# A nanobody against a helix-turn-helix DNA binding domain protein

A tryptophan on one of the target's helices was the most distinctive residue of this site, which also offered leucines, a glutamine, a tyrosine and several charged side chains. The target was a helix-turn-helix DNA binding domain protein, possibly just one domain of it. All structures and binding changes here were computed, and none was checked by experiment.

Target sequence: MKPISTATLKKRREREGYSQRQLALLCKCTQAAISALECGTMTQCSEDLANQIAKWLRRDVDELFIRNEDSRVARMTNAAGSKRQPVAA

Starting nanobody: QVQLQESGGGLVQPGGSLRLSCAASGSINSNYAVGWYRQAPGKQREPVAISLGDSNIDYAEPVKGRFTISRDNAQNKVYLQMNSLKPEDTAVYYCWLAHLSTHGQSWGQGTQVTVSS

This is the structural model for those sequences.
């Protein structure tokens, strides 16, 4: 999954009063991962991480993240030897 | 819902120390994050310390090295040791508890800490 808007993700974290380090601690990820999602250098994270971030920010995951699946679904038919979409933790 | 009650606040001179205590009405275990927040008059409530366990602790920069969070799961208590207190530390301090799986949060009613000569 990737953020729908990196700016919205950052603003939502700031409204909840979390630093990047604090949100990372609660989500059991690195501060670098939160920073990369907010600045756009990470365009993909695991569904579990996206769900954790959304829950701590008191939003549904679909308000903050979107699946990258729509751009990669064609490879799931085993045409290239892979049928699973890539994810990042 | 876990209920939280703070104690140990009061008036202290600059450079002094206080120990805040927080009693929880239910079991605290490794499924809970614990913390302390503070709110000065006219300001937004901010986290001071958050702990998931022994090595998973985050302190706000202004308090790092001066404040220590700890917990006693057997007694269902959370502590904040505050050393080298400054007038800037004057605020209402809130105990905070969150269940890491359900994300349910509980807040105490707050205890006043005043640092003034």
């Amino acid at each position: 999954m990737k953020p729908i808007s990196t700016a919205t993700l950052k603003k939502r974290r700031e409204r909840e009063g979390y630093s990047q380090r604090q949100l990372a601690l609660l989500c059991k990820c690195t501060q670098a991962a939160i920073s990369a999602l907010e600045c756009g250098t990470m365009t993909q994270c695991s569904e579990d991480l996206a769900n954790q971030i959304a829950k701590w920010l008191r939003r549904d995951v679909d308000e903050l993240f979107i699946r990258n699946e729509d751009s990669r679904v064609a490879r799931m038919t085993n045409a290239a030897g892979s049928k699973r979409q890539p994810v990042a933790a | 819902q876990v209920q939280l009650q703070e104690s140990g606040g009061g008036l202290v001179q600059p450079g002094g120390s206080l120990r805040l205590s927080c009693a929880a009405s239910g079991s605290i275990n490794s499924n809970y994050a614990v913390g302390w927040y503070r709110q000065a008059p006219g300001k937004q409530r901010e986290p001071v310390a958050i702990s998931l366990g022994d090595s998973n602790i985050d302190y706000a920069e202004p308090v790092k090295g001066r404040f220590t969070i700890s917990r006693d799961n057997a007694q269902n208590k959370v502590y904040l040791q505050m050393n080298s207190l400054k007038p800037e530390d004057t605020a209402v301090y809130y105990c905070w508890l969150a269940h890491l799986s359900t994300h349910g949060q509980s807040w105490g009613q707050g205890t006043q800490v005043t640092v003034s000569s």

Numbering is sequential along each chain, without an antibody scheme. Edits always refer to the binder, and each mutant was built on and compared with the incumbent, the best design up to that point.

## CDR3 and the target's Trp56

Were the binder to take on Leu100→Trp and His103→Lys, the predicted result would be a loss of binding. Both original CDR3 residues rested on the target's Trp56, and His103 also packed on its Lys55 and hydrogen-bonded to its Gln52. The mutant had no reliable pose. Extra bulk or a positive charge beside Lys55 could have been responsible, but the edits were not tested separately.

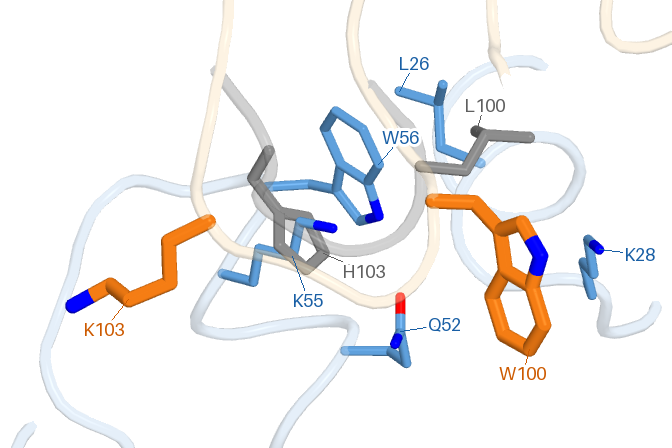
Leu100→Trp and His103→Lys near the target's Gln52, Lys55 and Trp56, with old side chains gray, new ones orange and target residues blue. Only one of the repeated predictions is pictured each time, with dashes for its possible hydrogen bonds; a bond that most other predictions lack is treated as absent in the text.

Let's talk about His99→Asn. It left predicted binding about the same. This CDR3 histidine only grazed the target's Trp56, and asparagine made no stable contact, so there was probably little to lose. Although the binder's Asn56 settled against the target's Leu25, the starting design remained the incumbent.

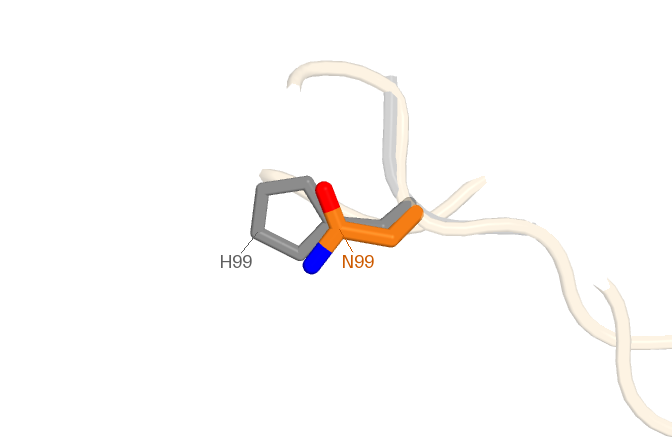
His99→Asn, with no target residue close enough to be drawn.

## CDR2 and the helix bearing the target's Leu25

Predicted binding after Asn56→Gln remained comparable. Both amides merely brushed the target's Leu25. An extra methylene found no new partner, and the edit was not kept.

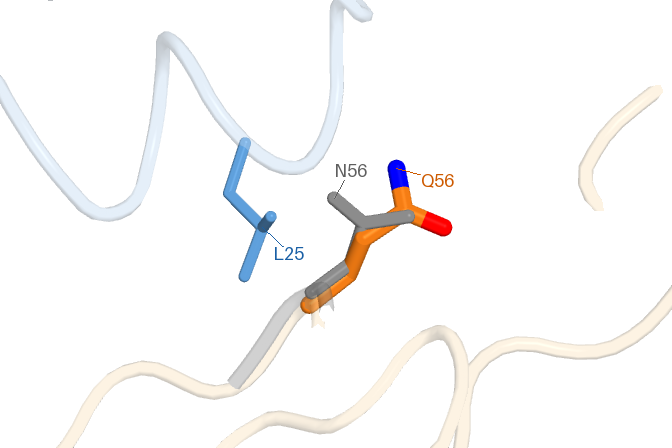
Asn56→Gln beside the target's Leu25.

Note on Ile50→Phe: modelled binding stayed put. Isoleucine packed against the target's Gln22 and Leu25, and the ring reached Leu26 as well. Elsewhere, the binder's Asn56 met Leu25 and its Gln105 hydrogen-bonded to the target's Tyr18, while its Leu52 left the target's Lys28. Covering more hydrophobic surface brought no net benefit, so Ile50 stayed.

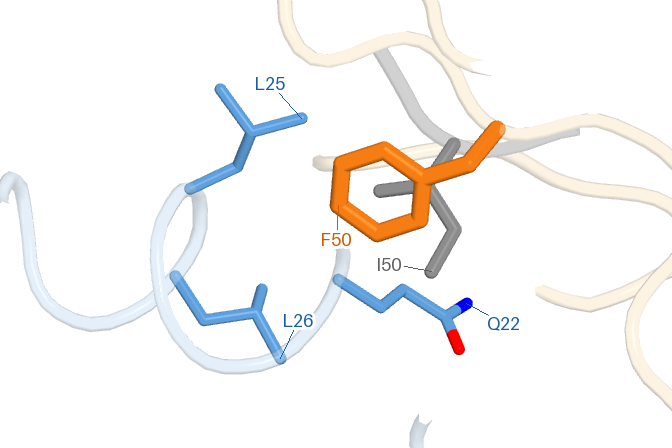
Ile50→Phe with the target's Gln22, Leu25 and Leu26.

For the Ile50→Thr variant, the interface was predicted to bind better. Threonine preserved the packing on the target's Gln22 and Leu25 and added a hydrogen bond to Gln22. The Tyr18 bond appeared and the Lys28 contact vanished here too, but since phenylalanine shared those changes, the hydroxyl was the likelier explanation. Threonine is branched like isoleucine, so it can pack while also satisfying a neighboring amide. This mutant became the incumbent.

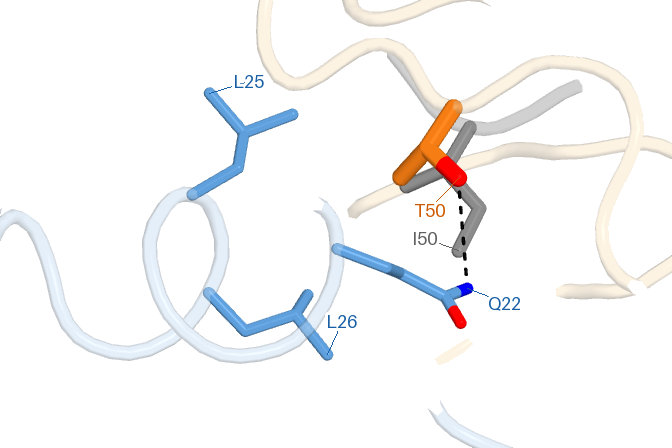
Ile50→Thr with the target's Gln22, Leu25 and Leu26.

## CDR3 and the surface around the target's Arg58

Were the binder to take on Asn56→Ala and His103→Val, the expected result would be an improvement in binding. Alanine skimmed the target's Leu25, as asparagine had. Valine gave up the histidine's hydrogen bond to the target's Gln52, kept its packing on Lys55 and Trp56, and added Arg58. New hydrogen bonds joined the binder's Tyr37 to the backbone of the target's Gly17, and the binder's Leu100 backbone to Lys55.

Lysine and arginine have long hydrocarbon stems, which beside a tryptophan can make a good seat for a small nonpolar residue. That may have helped, though this mutant could not divide the credit. Both edits were carried forward.

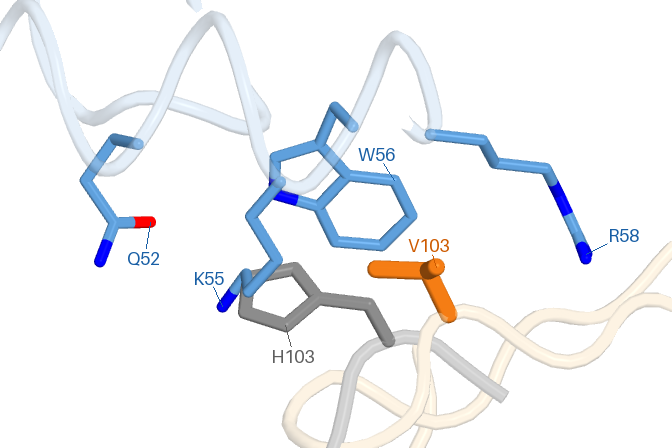
His103→Val with the target's Gln52, Lys55, Trp56 and Arg58.

Let's talk about Val103→Glu. It badly hurt predicted binding, and no dependable pose emerged. A carboxylate might look attractive near the target's Lys55 and Arg58, but valine had been packing against them and Trp56. Shedding water from a charged group there probably cost more than any attraction repaid. Val103 stayed.

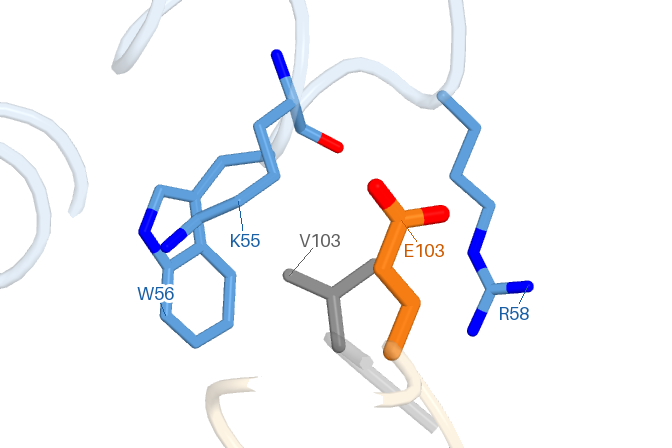
Val103→Glu laid onto the earlier design's pose, with the target's Lys55, Trp56 and Arg58.

Computed binding after Gly104→Asp and Gln105→Arg improved. Neither residue at CDR3 position 104 made lasting contact. Arginine retained the glutamine's hydrogen bond to the target's Tyr18, packed on that residue, and reached Glu16 with both a salt bridge and a hydrogen bond to its backbone. These apparently outweighed a close approach to the target's positive Arg58. The contacts pointed to arginine, although an indirect effect of Asp104 could not be excluded. The pair joined the incumbent.

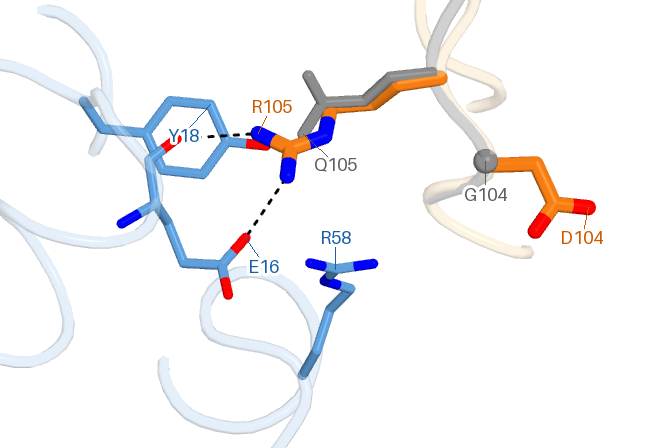
Gln105→Arg and Gly104→Asp with the target's Glu16, Tyr18 and Arg58.

## Near the target's Arg21 and Leu26

Note on Tyr59→Phe: predicted binding held level. Either ring at this CDR2 position made only glancing contact with the target's Arg21, suggesting that the hydroxyl did little for the interface. The incumbent kept its tyrosine.

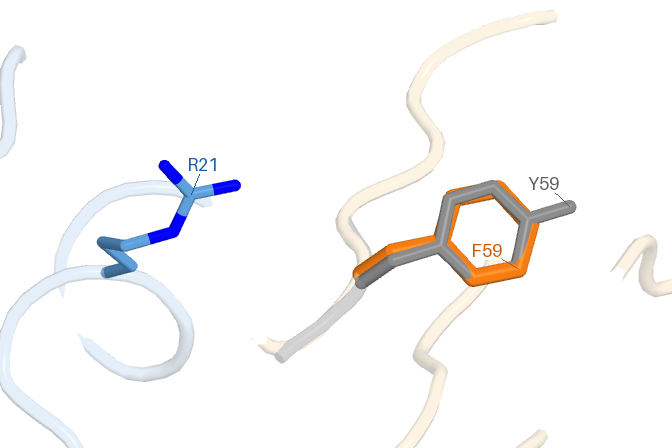
Tyr59→Phe beside the target's Arg21.

For the Ala33→Phe variant, the interface was modelled to bind far worse. This CDR1 alanine lay just within reach of the target's Leu26, and with phenylalanine the binder could not be placed with confidence. A light contact need not mean spare room, and the ring may have crowded the target or neighboring binder residues. The edit was dropped.

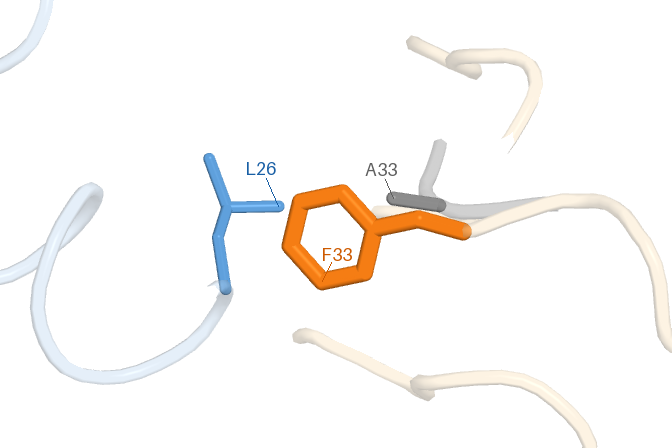
Ala33→Phe beside the target's Leu26.

## CDR3 between the target's Glu16 and Trp56

Were the binder to revert through Val103→His and Arg105→Gln, the predicted result would be weaker binding. Histidine packed on the target's Lys55 and Trp56 but missed Arg58. Glutamine kept only the Tyr18 hydrogen bond, abandoning Glu16. The hydrogen bonds from the binder's Tyr37 and Leu100 also disappeared, and new packing of its Trp96 on the target's Leu26 evidently did not compensate. Either reversion could have contributed, and the incumbent stood.

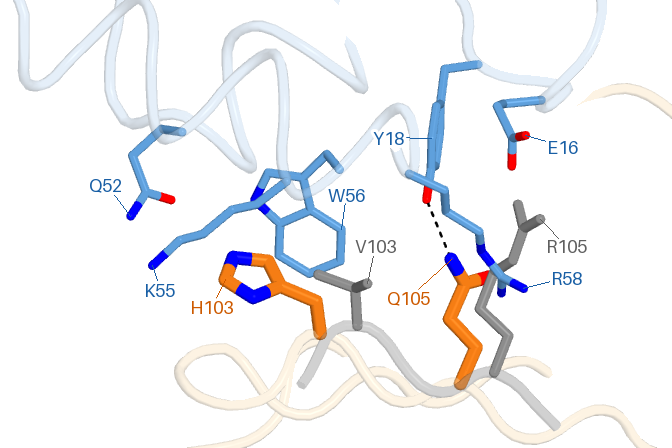
Val103→His and Arg105→Gln with the target's Glu16, Tyr18, Gln52, Lys55, Trp56 and Arg58.

## Binder position 58 and the target's Arg21

Let's talk about Asp58→Val. It helped predicted binding. The CDR2 aspartate packed on the target's Arg21 and formed a salt bridge with it. Valine lost the bridge, kept the packing and added Leu25. Surface salt bridges compete with water and often yield little, so covering the arginine's stem and the leucine together was plausibly the better trade. Val58 entered the incumbent.

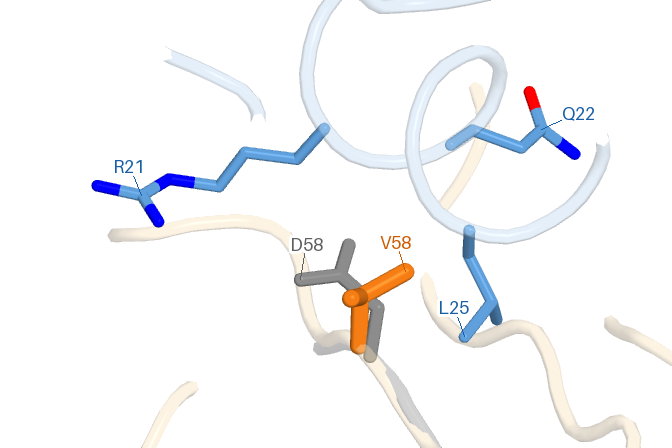
Asp58→Val with the target's Arg21, Gln22 and Leu25.

## Along the target's Tyr18, Leu25 and Trp56

Expected binding after Ile57→Ser and Trp96→Arg deteriorated sharply, leaving no credible pose. Ile57 in CDR2 had grazed the target's Leu25, while Trp96 in CDR3 lightly touched its Tyr18, Gln22 and Leu26. Putting a charge in place of a large ring on that uncharged patch seemed the more disruptive change, but neither edit was isolated. Both were discarded.

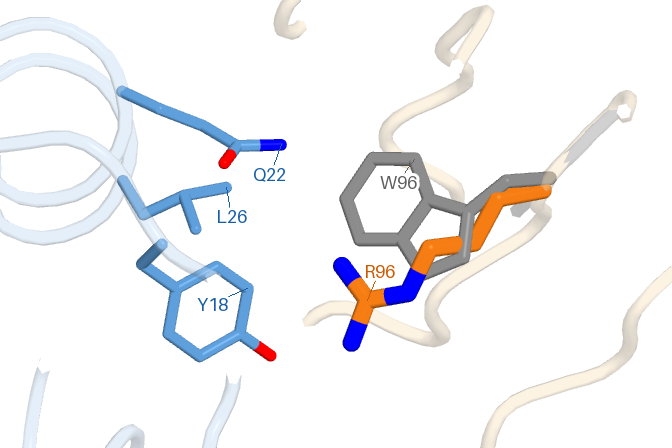
Trp96→Arg laid onto the earlier design's pose, with the target's Tyr18, Gln22 and Leu26.

Note on Arg105→Asn: predicted binding fell steeply. Arginine had engaged the target's Glu16 and Tyr18, whereas the mutant gave no trustworthy pose. Glutamine, also neutral, had supported a pose and reached Tyr18 in earlier designs, so lost length may have mattered as well as lost charge. Arg105 stayed.

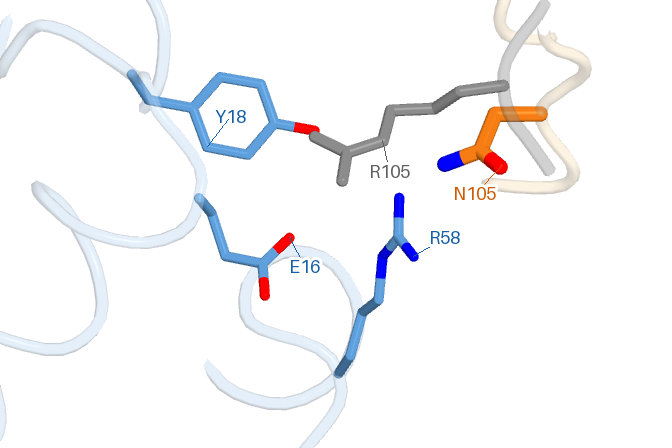
Arg105→Asn with the target's Glu16, Tyr18 and Arg58.

For the variant with Ile57→Glu and Leu100→Val, the interface was predicted to bind about the same. Glutamate brushed the target's Leu25 as isoleucine had, and valine preserved both the Trp56 packing and the backbone hydrogen bond to Lys55. The binder's Tyr37, Leu52 and Ala56 gained packing on the target's Gly17, Leu26 and Leu25, respectively. Meanwhile, its Arg105 lost the Glu16 salt bridge and Tyr18 hydrogen bond but moved clear of the target's Arg58. These shifts may have cancelled out, and neither edit was kept.

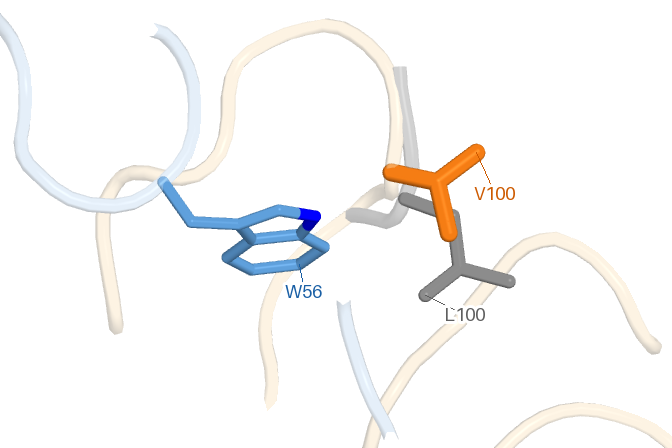
Leu100→Val against the target's Trp56.

Were the binder to take on Ala56→Phe and Ala98→Tyr, the computed result would be a large loss of binding. Ala56 had skimmed the target's Leu25, and Ala98 in CDR3 sat against its Trp56. No convincing pose survived. Crowding by one or both rings was a reasonable guess, particularly where a methyl group already touched the tryptophan. Both alanines stayed.

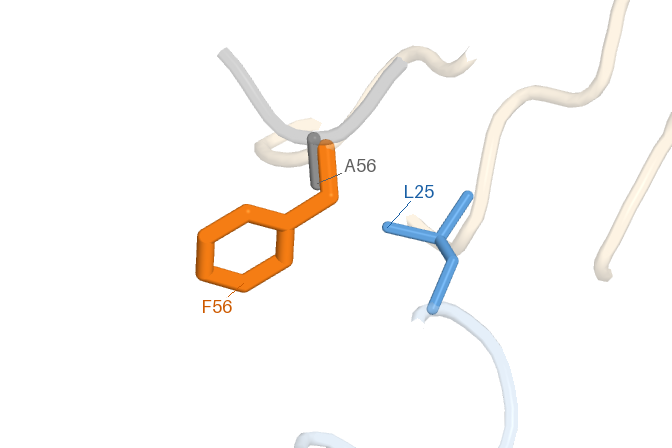
Ala56→Phe laid onto the earlier design's pose, beside the target's Leu25.

Let's talk about Val58→Asp with Val103→His. The pair hurt predicted binding. Aspartate recovered the salt bridge to the target's Arg21 and histidine the hydrogen bond to its Gln52, but they gave up packing on its Leu25 and Arg58, respectively. The hydrogen bonds from the binder's Leu100 to Lys55 and from its Arg105 to the Glu16 backbone also went, while its Trp96 gained packing on the target's Leu26 and its Arg105 on Arg58. The result agreed with the earlier preference for Val58, without isolating position 103. Both valines stayed.

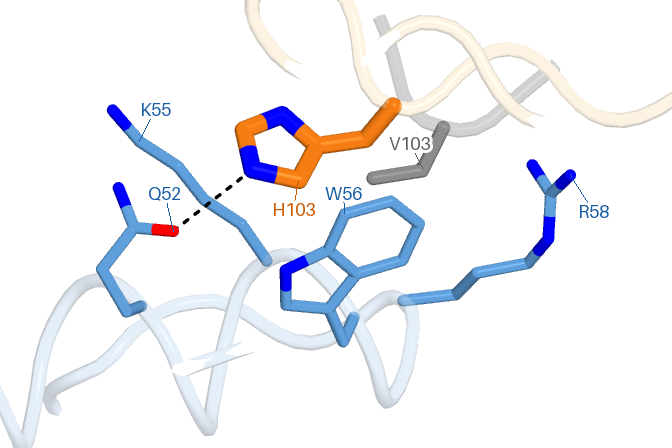
Val103→His with the target's Gln52, Lys55, Trp56 and Arg58.

## What this target wants

The best design carried Ile50→Thr, Asn56→Ala, Asp58→Val, His103→Val, Gly104→Asp and Gln105→Arg. It was predicted to bind far better than the start, with moderate confidence in the modelled interface.

Final sequence: QVQLQESGGGLVQPGGSLRLSCAASGSINSNYAVGWYRQAPGKQREPVATSLGDSAIVYAEPVKGRFTISRDNAQNKVYLQMNSLKPEDTAVYYCWLAHLSTVDRSWGQGTQVTVSS

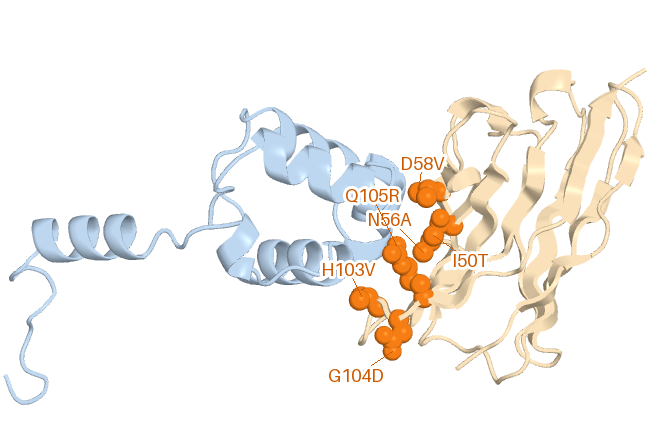
The whole final complex, with the target pale blue, the binder pale orange and side chains that differ from the start shown as orange spheres.

Around the target's Lys55, Trp56 and Arg58, the predictions favored modest nonpolar side chains on the binder: Ala98, Val103 and leucine at 100, where valine also appeared tolerable. Along the target's Arg21, Gln22 and Leu25, they favored Thr50 for packing plus a hydrogen bond, and Val58 over a salt-bridging aspartate. The binder's Leu52 and framework Pro47 added packing on that side, and its framework Tyr37 hydrogen-bonded to the target's Gly17 backbone and Gln22. At binder position 105, the preference was for a long, positive arginine able to span the target's Glu16 and Tyr18.

The predictions argued against glutamate at binder position 103, a short amide at 105 and phenylalanine at 33. Evidence from paired edits also cautioned, less firmly, against large rings at 56, 98 and 100, lysine at 103 and arginine at 96. Overall, they favored compact side chains on the target's nonpolar surfaces, including the stems of its charged residues, and polar groups where a partner lay within reach.